User: The target is VacJ from a Cytophagales bacterium.

Target sequence: MKITPIQDPGEEPLTVNRGIITVIPKQPFFEWFNKLAPDMPVQLEEFKENNGYLVTGNFADWEKVLKDNYRTMFENELWGMWTEPADWPVPRTFGLFKDWFDTKVSAIVYDLGSGPLQQQRG

Starting nanobody, numbered sequentially along the chain: QVQLQESGGGLVQAGGSLRLSCAASGTIISRNNMGWYRQAPGKEREFVAAIWRGGPTHYADSVKGRFTISRDNAKNTVYLQMNSLKPEDTAVYYCAVFRGLGREGLDIDYWGQGTQVTVSS

The predicted pose of the binder on its target:
């Protein structure tokens, strides 16, 4: 028996062999920065974009994927605002990370670009 | 190599306007914090304006309300719109990429070459 799709959507876009975590800073992150930089304050609503982090792992268990990667993500978010690590929060626990950031996750990432993915220093 | 090239400087009468452009190569503007500094003869380079990757902007008090920083991510270019120019605005204007803020102010990674702005009376 031959099963023919009812709809032929044409060529489906390619995926990559990574999931993605979007990190969304919350009010405590901005309050921390604004205490350090009272002359250059920022507000949550001024930010129009958030960082996405490509990850590997078992995407049936996102809690573990987050727990395995949160230190890198936390430090990268801090580094992007304040370049004196001695002033960063300590300790940087997974609990603190979750208090300071929301995350949105996807196991499927479509690549709509042309050519191969490339990595570079940002 | 990261390179920043300013353009749009020149001679303008007081009260006039100029728009400076800063074209970047070797880096992506949308992934960076960008700023403008200026240096008048015999003075230290001073902060003018900044735009964070995420959108927030900040201005020196001396230019607030008159200058606007913006960017066009598609063109990989940052702009400084300068209105109501005064002779005191005469300086070489530098585009910059900054990492973030530190205890001494913006932590600059790269400087542009500069463009001269001269405001006549």
């Amino acid at each position: 028996m031959k099963i023919t799709p009812i709809q032929d959507p044409g060529e489906e876009p390619l995926t990559v062999n990574r999931g993605i975590i979007t990190v969304i800073p919350k009010q405590p992150f901005f309050e921390w920065f604004n205490k350090l930089a009272p002359d250059m304050p920022v507000q949550l609503e001024e930010f129009k974009e958030n960082n996405g982090y490509l990850v590997t792992g078992n995407f049936a268990d996102w809690e573990k994927v987050l727990k395995d990667n949160y230190r890198t993500m936390f430090e990268n978010e801090l580094w992007g605002m304040w370049t004196e690590p001695a002033d960063w929060p300590v300790p940087r626990t997974f609990g603190l990370f979750k208090d300071w950031f929301d995350t949105k996750v996807s196991a499927i990432v479509y690549d709509l670009g042309s050519g191969p993915l490339q990595q570079q220093r940002g | 190599q990261v390179q920043l090239q300013e353009s749009g400087g020149g001679l303008v009468q007081a009260g006039g306007s100029l728009r400076l452009s800063c074209a970047a190569s070797g880096t992506i503007i949308s992934r960076n914090n960008m700023g403008w500094y200026r240096q008048a003869p015999g003075k230290e380079r001073e902060f003018v304006a900044a735009i964070w990757r995420g959108g927030p902007t900040h201005y020196a008090d001396s230019v607030k309300g008159r200058f606007t920083i913006s960017r066009d991510n598609a063109k990989n270019t940052v702009y400084l719109q300068m209105n109501s120019l005064k002779p005191e605005d005469t300086a070489v204007y530098y585009c910059a990429v900054f990492r973030g803020l530190g205890r001494e102010g913006l932590d600059i990674d790269y400087w542009g070459q500069g463009t001269q702005v001269t405001v006549s009376s």

Reply: All the structures and binding outcomes here are computer predictions, not measurements.

User: The binder's Trp52, in CDR2, rests against the target's Phe33 and Met81. What does Trp52Ser do?

Reply: Predicted affinity falls sharply. Ser52 makes no lasting contact, and the binder's Leu101 loses touch with target Ala37. New polar contacts with target Glu49 apparently cannot make up for removing a large ring from a hydrophobic patch. The starting design remains the parent.

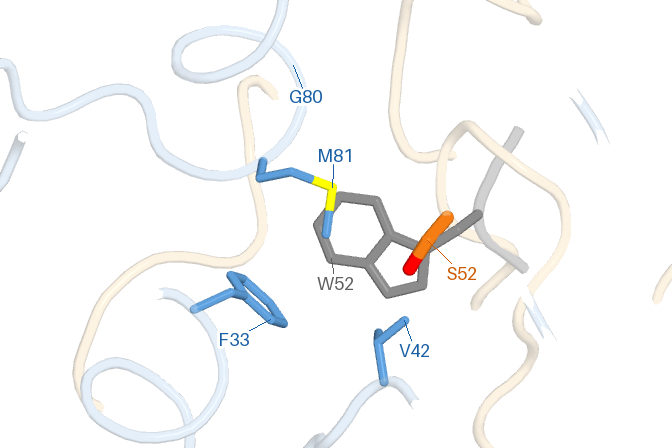
Trp52Ser near target Phe33, Val42 and Met81, with the old side chain gray, the new one orange and target residues blue. Dashes in these pictures mark polar contacts in a single prediction; the discussion ignores those that don't recur across predictions.

User: Binder Pro56 in CDR2 lies against target Val42, Glu46 and Phe47, while Arg103 in CDR3 touches target Glu84 and forms a salt bridge with Asp87. How about Pro56Ala with Arg103Ser?

Reply: The pair is predicted to be very harmful. Ala56 adds a backbone hydrogen bond to Glu46 but no longer reaches Phe47. Ser103 hydrogen-bonds to Glu84 but gives up the salt bridge. Either loss could matter, and this candidate cannot separate them.

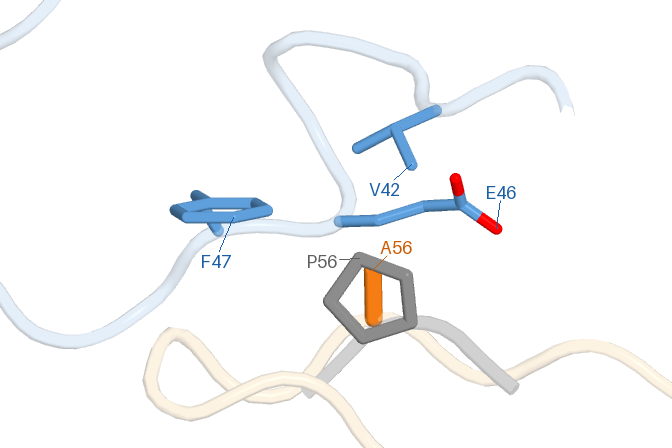
Pro56Ala with target Val42, Glu46 and Phe47.

User: Back at Trp52, with its contacts to target Phe33 and Met81, what happens with Trp52Ala?

Reply: Predicted binding is greatly reduced. Ala52 only grazes target Val42, and the binder settles differently, with its Arg53 leaving target Asn51 for Glu77. A methyl group is nonpolar, but probably far too small to fill the tryptophan's place.

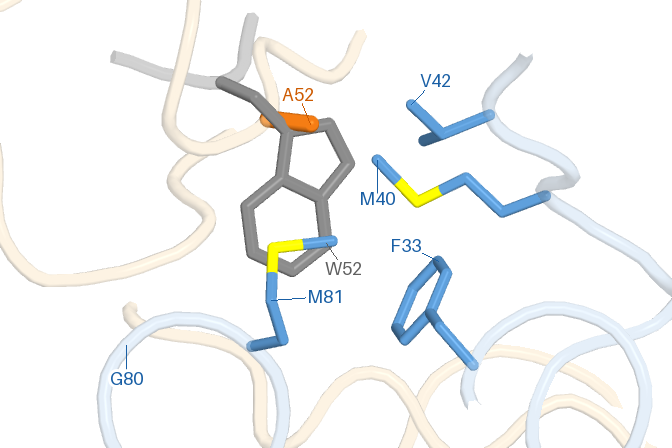
Trp52Ala with target Phe33, Met40, Val42 and Met81.

User: And Trp52Met, offering the same two target residues a longer nonpolar side chain?

Reply: The modelled interface deteriorates, though less than with serine or alanine. Met52 finds no stable partner, and binder Arg53 again loses its hydrogen bond to target Asn51. This suggests the patch needs tryptophan's broad, rigid shape as well as hydrophobicity.

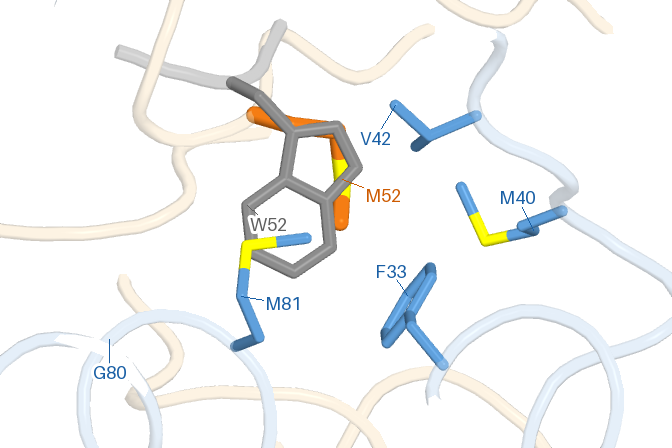
Trp52Met with target Phe33, Met40, Val42 and Met81.

User: Gly100 in the binder's CDR3 only brushes target Gly80, Met81 and Thr83. What comes of Gly100Tyr?

Reply: Predicted affinity falls a long way. The binder repositions, and Tyr100 lies against target Phe33, Ala37, Met40 and Trp82, the site that binder Leu101 occupies in the parent. Leu101 loses Ala37 and Met40, so the ring seems to displace a useful neighbour.

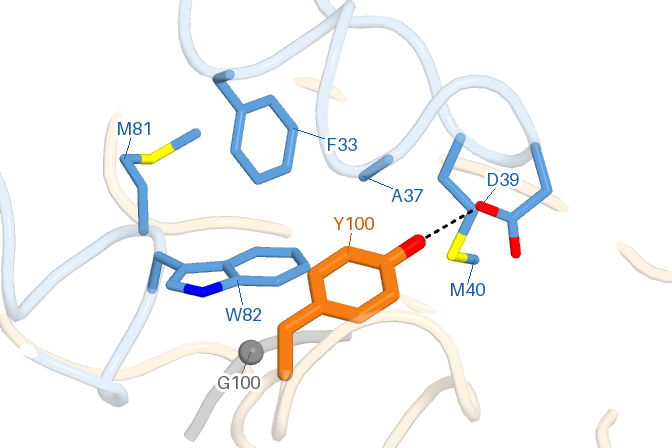
Gly100Tyr with target Phe33, Ala37, Met40 and Trp82, the old binder overlaid on the new pose.

User: In CDR3, Arg99 leans on target Trp79 and Thr83, and Arg103 meets Glu84 and Asp87. What if Arg99Asn and Arg103Tyr are combined?

Reply: Predicted binding is reduced. Asn99 hydrogen-bonds to Thr83, Tyr103 moves to target Asp39 and Met40, and the binder sits differently, with Trp52 losing target Met81. Removing two positive charges beside an acidic surface may be the cost, but neither substitution can be blamed alone.

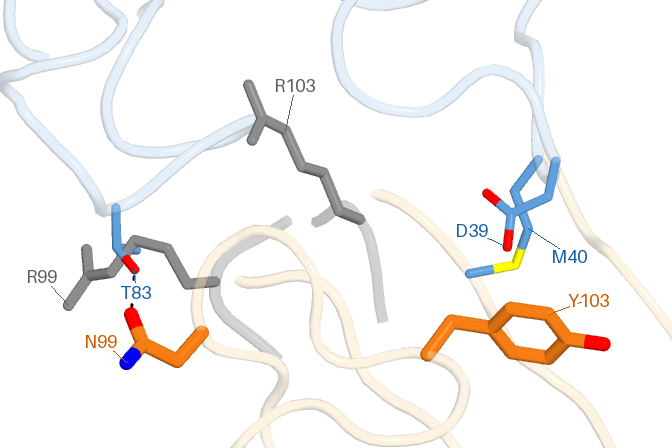
Arg99Asn and Arg103Tyr with target Asp39, Met40 and Thr83, the old binder overlaid on the new pose.

User: Leu101 in CDR3 nestles among target Phe33, Ala37, Met40 and Trp82, and its backbone hydrogen-bonds to those of Met81 and Thr83. How does Leu101Lys fare?

Reply: Predicted affinity rises. Lys101 keeps all those contacts and adds a salt bridge to target Asp39. Its hydrocarbon stem probably does leucine's job while its charged tip reaches the acid at the edge of the site. The binder's framework Phe47 also meets target Met40, and its Arg103 gains a salt bridge to Glu84. This candidate becomes the parent.

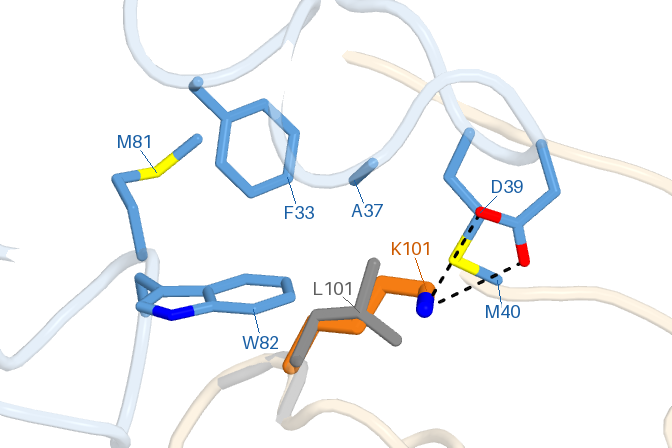
Leu101Lys with target Phe33, Ala37, Asp39, Met40 and Trp82.

User: Binder Arg53, in CDR2, hydrogen-bonds to target Asn51. What is the effect of Arg53Tyr?

Reply: The modelled interface deteriorates badly. Tyr53 touches target Phe47, Asn51, Gly80 and Met81 and hydrogen-bonds to Glu77, but the binder moves, and Lys101 loses Ala37 and its salt bridge to Asp39. Accommodating the ring seems to cost CDR3 its fit.

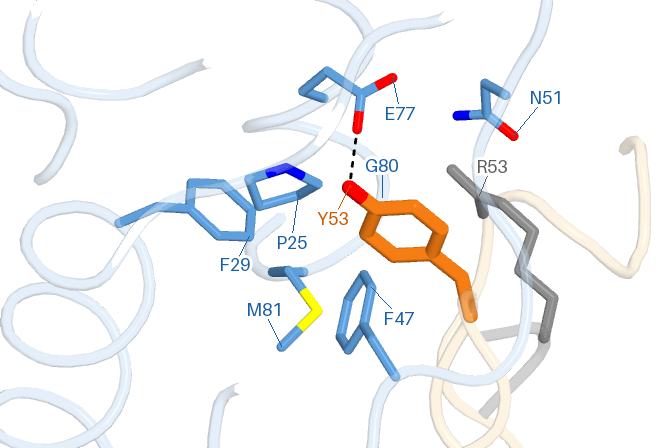
Arg53Tyr with target Phe47, Asn51, Glu77, Gly80 and Met81.

User: Binder Arg103 now touches target Trp82 and forms salt bridges with Glu84 and Asp87. What about Arg103Gln by itself?

Reply: It is predicted to be harmful. Gln103 holds on to nothing, and binder Asp107 loses its hydrogen bond to target Thr83. A shorter, neutral side chain cannot form salt bridges, so arginine's charge and reach probably both count.

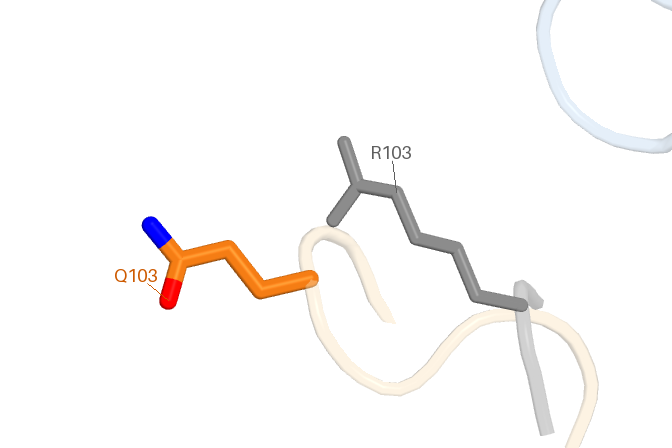
Arg103Gln, with the old binder overlaid on the new pose and no target residue close enough to draw.

User: What does Arg99Pro do, given that this arginine lies against target Trp79 and Thr83?

Reply: Predicted binding is essentially unchanged. Pro99 keeps Thr83 and lets go of Trp79, suggesting that neither that contact nor this positive charge is essential. The parent keeps its arginine.

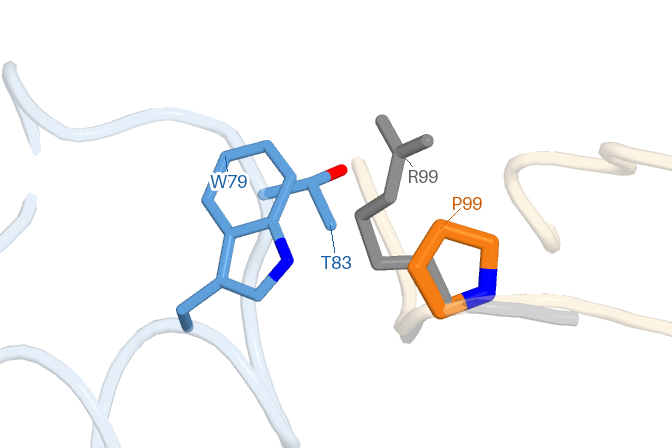
Arg99Pro with target Trp79 and Thr83.

User: And Gly100Leu, where the glycine skims target Gly80, Met81 and Thr83?

Reply: It is predicted to be severely harmful. No reliable binding arrangement emerges, so there are no new contacts to interpret. The loop may lack room for a side chain here, or need a backbone shape that glycine adopts most easily.

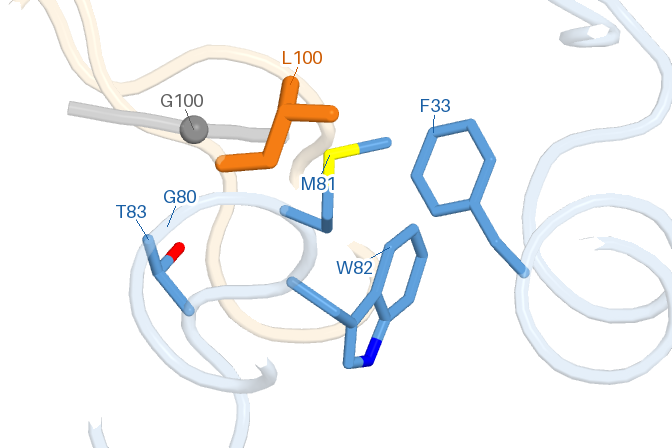
Gly100Leu overlaid on the earlier design's pose, with target Phe33, Gly80, Met81, Trp82 and Thr83.

User: Arg99Phe puts an aromatic ring where the arginine meets target Trp79 and Thr83. What is the result?

Reply: Predicted affinity falls steeply. Phe99 keeps both contacts, but binder Arg103 loses its salt bridge to target Glu84, and Asp107 its hydrogen bond to Thr83. Since proline is tolerated, the likelier problem is a bulky ring disturbing the rest of CDR3, not the missing charge.

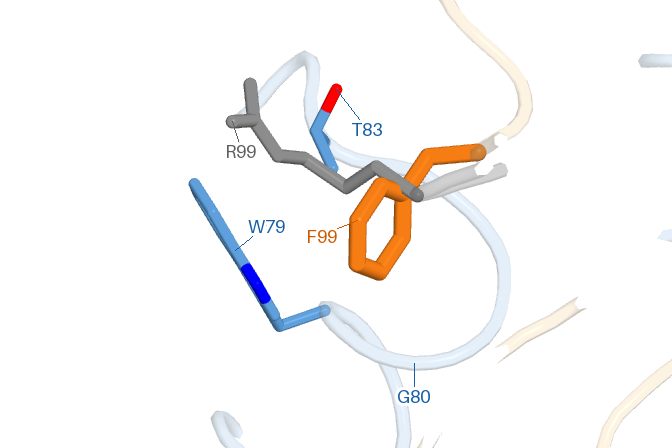
Arg99Phe with target Trp79, Gly80 and Thr83, the old binder overlaid on the new pose.

User: Thr27, in the binder's CDR1, makes only glancing contact with target Gln120. How about Thr27Val?

Reply: It is predicted to be harmless, with no clear gain, so the parent stays. Val27 has no persistent target contact, and this peripheral position probably contributes little.

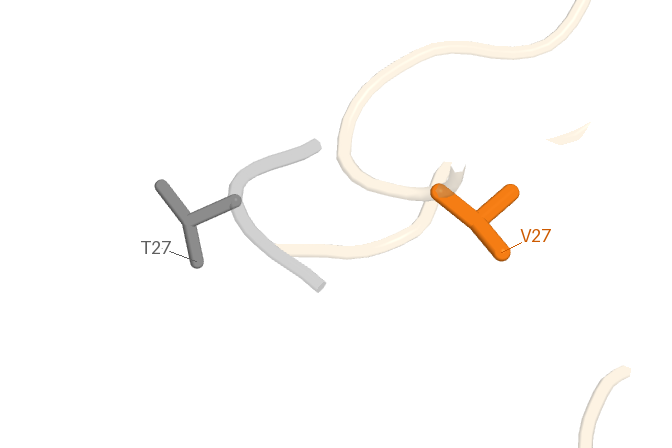
Thr27Val, with the old binder overlaid on the new pose and no target residue near enough to show.

User: Gly100Gln places a polar side chain at the glycine beside target Gly80, Met81 and Thr83. What happens?

Reply: Predicted binding is much reduced. Gln100 touches target Trp82 and hydrogen-bonds through its backbone to Thr83, but binder Lys101 loses Ala37 and Asp39. As with tyrosine, a side chain here appears to unseat the next residue.

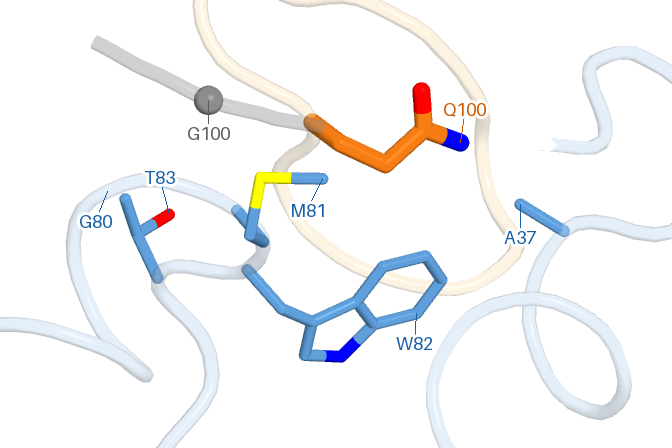
Gly100Gln with target Ala37, Gly80, Met81, Trp82 and Thr83.

User: Thr57 in CDR2 has no regular target partner, and Gly102 in CDR3 lightly touches target Trp82, Thr83 and Glu84. What do Thr57Ile and Gly102Thr do together?

Reply: The modelled interface improves. Thr102 rests against Glu84 and Ile57 stays out of contact, while binder Arg99 lets go of Trp79 and Thr83. The threonine's added surface is a plausible reason, but isoleucine could help indirectly by shaping CDR2, so neither gets sole credit. Both pass into the new parent.

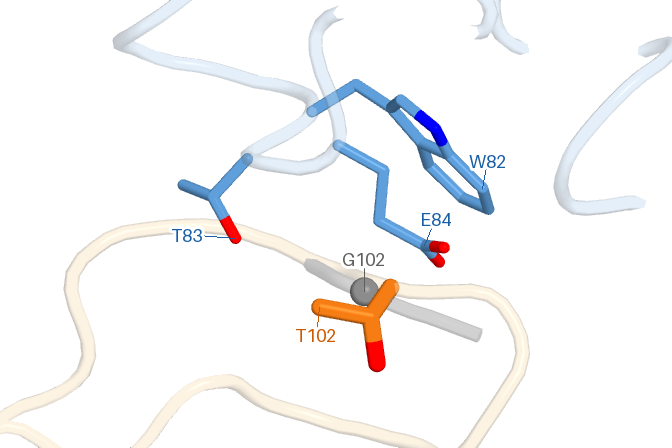
Gly102Thr with target Trp82, Thr83 and Glu84.

User: His58 in CDR2 lies against target Met40 and Pro41 and hydrogen-bonds to their backbones. Leu106 in CDR3 also touches Met40. What about His58Arg with Leu106Val?

Reply: There is a large fall in predicted affinity. Arg58 still touches Met40, bonds to Pro41 and gains a salt bridge with target Glu46, but the hydrogen bond to Met40 goes. The shorter Val106 no longer reaches the target. A looser fit around Met40 may be responsible, through either substitution or both.

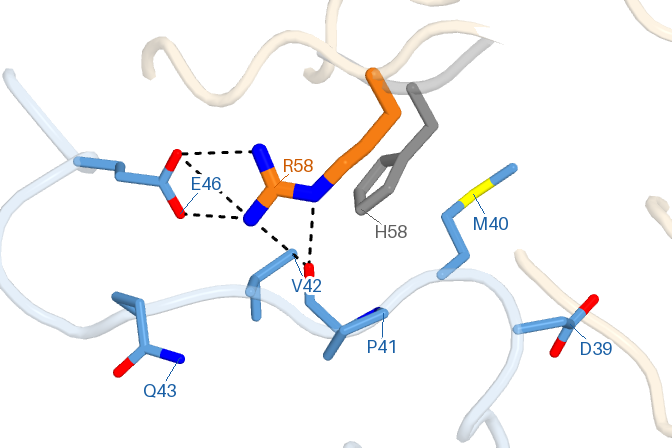
His58Arg with target Met40, Pro41, Val42 and Glu46.

User: In this parent, Gly100 still just grazes target Gly80, Met81 and Thr83. How does Gly100Arg do?

Reply: Predicted binding is reduced. Arg100 hydrogen-bonds to the backbone of target Trp79 and touches Met81, Trp82 and Thr83. However, binder Thr102 loses its contact with Glu84, and Arg103 and Asp107 each lose a hydrogen bond. Again, the new side chain seems to gain contacts at its neighbours' expense.

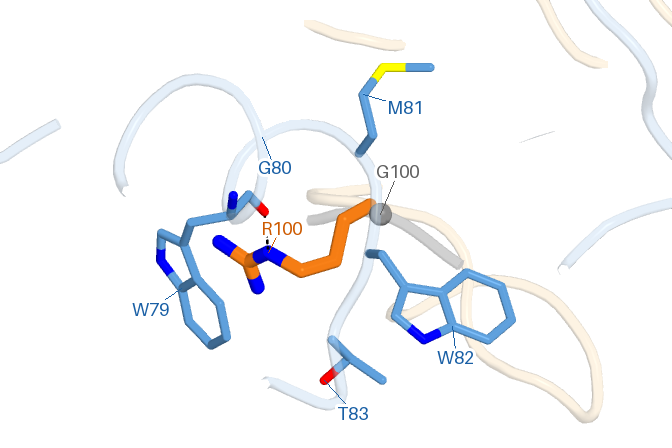
Gly100Arg with target Trp79, Gly80, Met81, Trp82 and Thr83.

User: Gly54, in the binder's CDR2, shares a backbone hydrogen bond with target Lys48. What does Gly54Arg do?

Reply: It is predicted to be helpful. Arg54 keeps that bond, lies along target Phe47, hydrogen-bonds to Asn50 and the backbone of Glu49, and forms a salt bridge with Glu77. There seems to be room here for a long side chain to reach a polar, acidic patch without displacing anything. The substitution is kept.

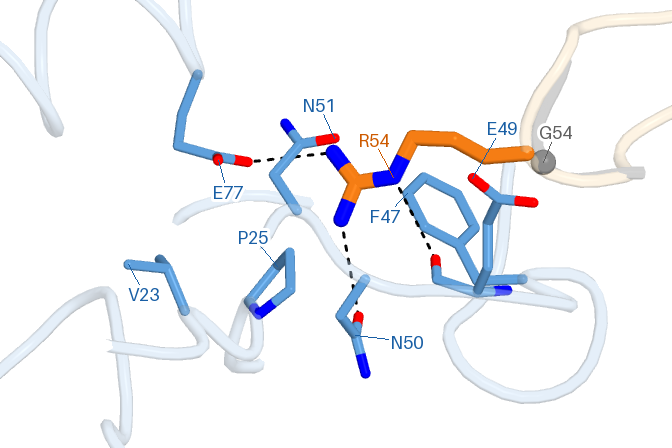
Gly54Arg with target Phe47, Glu49, Asn50, Asn51 and Glu77.

User: Which design is best overall?

Reply: The one carrying Gly54Arg, Thr57Ile, Leu101Lys and Gly102Thr. Its predicted binding is greatly improved over the start, and its interface is modelled with confidence.

Its sequence is: QVQLQESGGGLVQAGGSLRLSCAASGTIISRNNMGWYRQAPGKEREFVAAIWRRGPIHYADSVKGRFTISRDNAKNTVYLQMNSLKPEDTAVYYCAVFRGKTREGLDIDYWGQGTQVTVSS

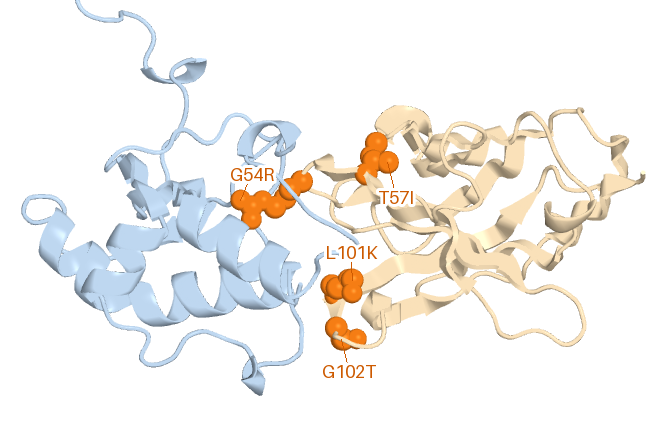
The whole final complex, with the target pale blue, the binder pale orange and side chains that differ from the start as orange spheres.

User: So what does this target want from a binder?

Reply: The predictions favor a hydrophobic centre surrounded by long, positively charged side chains, supplied mainly by CDR2 and CDR3. At the centre, binder Trp52 covers target Phe33 and Met81, and Lys101 lays its stem among Phe33, Ala37, Met40 and Trp82 while pairing with Asp39. Around it, binder Arg53 meets target Glu49 and Asn51, Arg54 reaches Glu77, and Arg103 pairs with Asp87.

They also favor keeping binder Pro56 against target Val42 and Phe47, His58 and Leu106 around Met40, and Ile57 with Thr102, though all these are changed only in pairs. Binder position 27 tolerates valine, and position 99 proline.

The predictions argue against shrinking Trp52, neutralizing Arg103, putting aromatic rings at 53 or 99, and replacing Gly100, where every side chain tried is harmful. New contacts appear to pay only when the existing fit of both loops largely survives.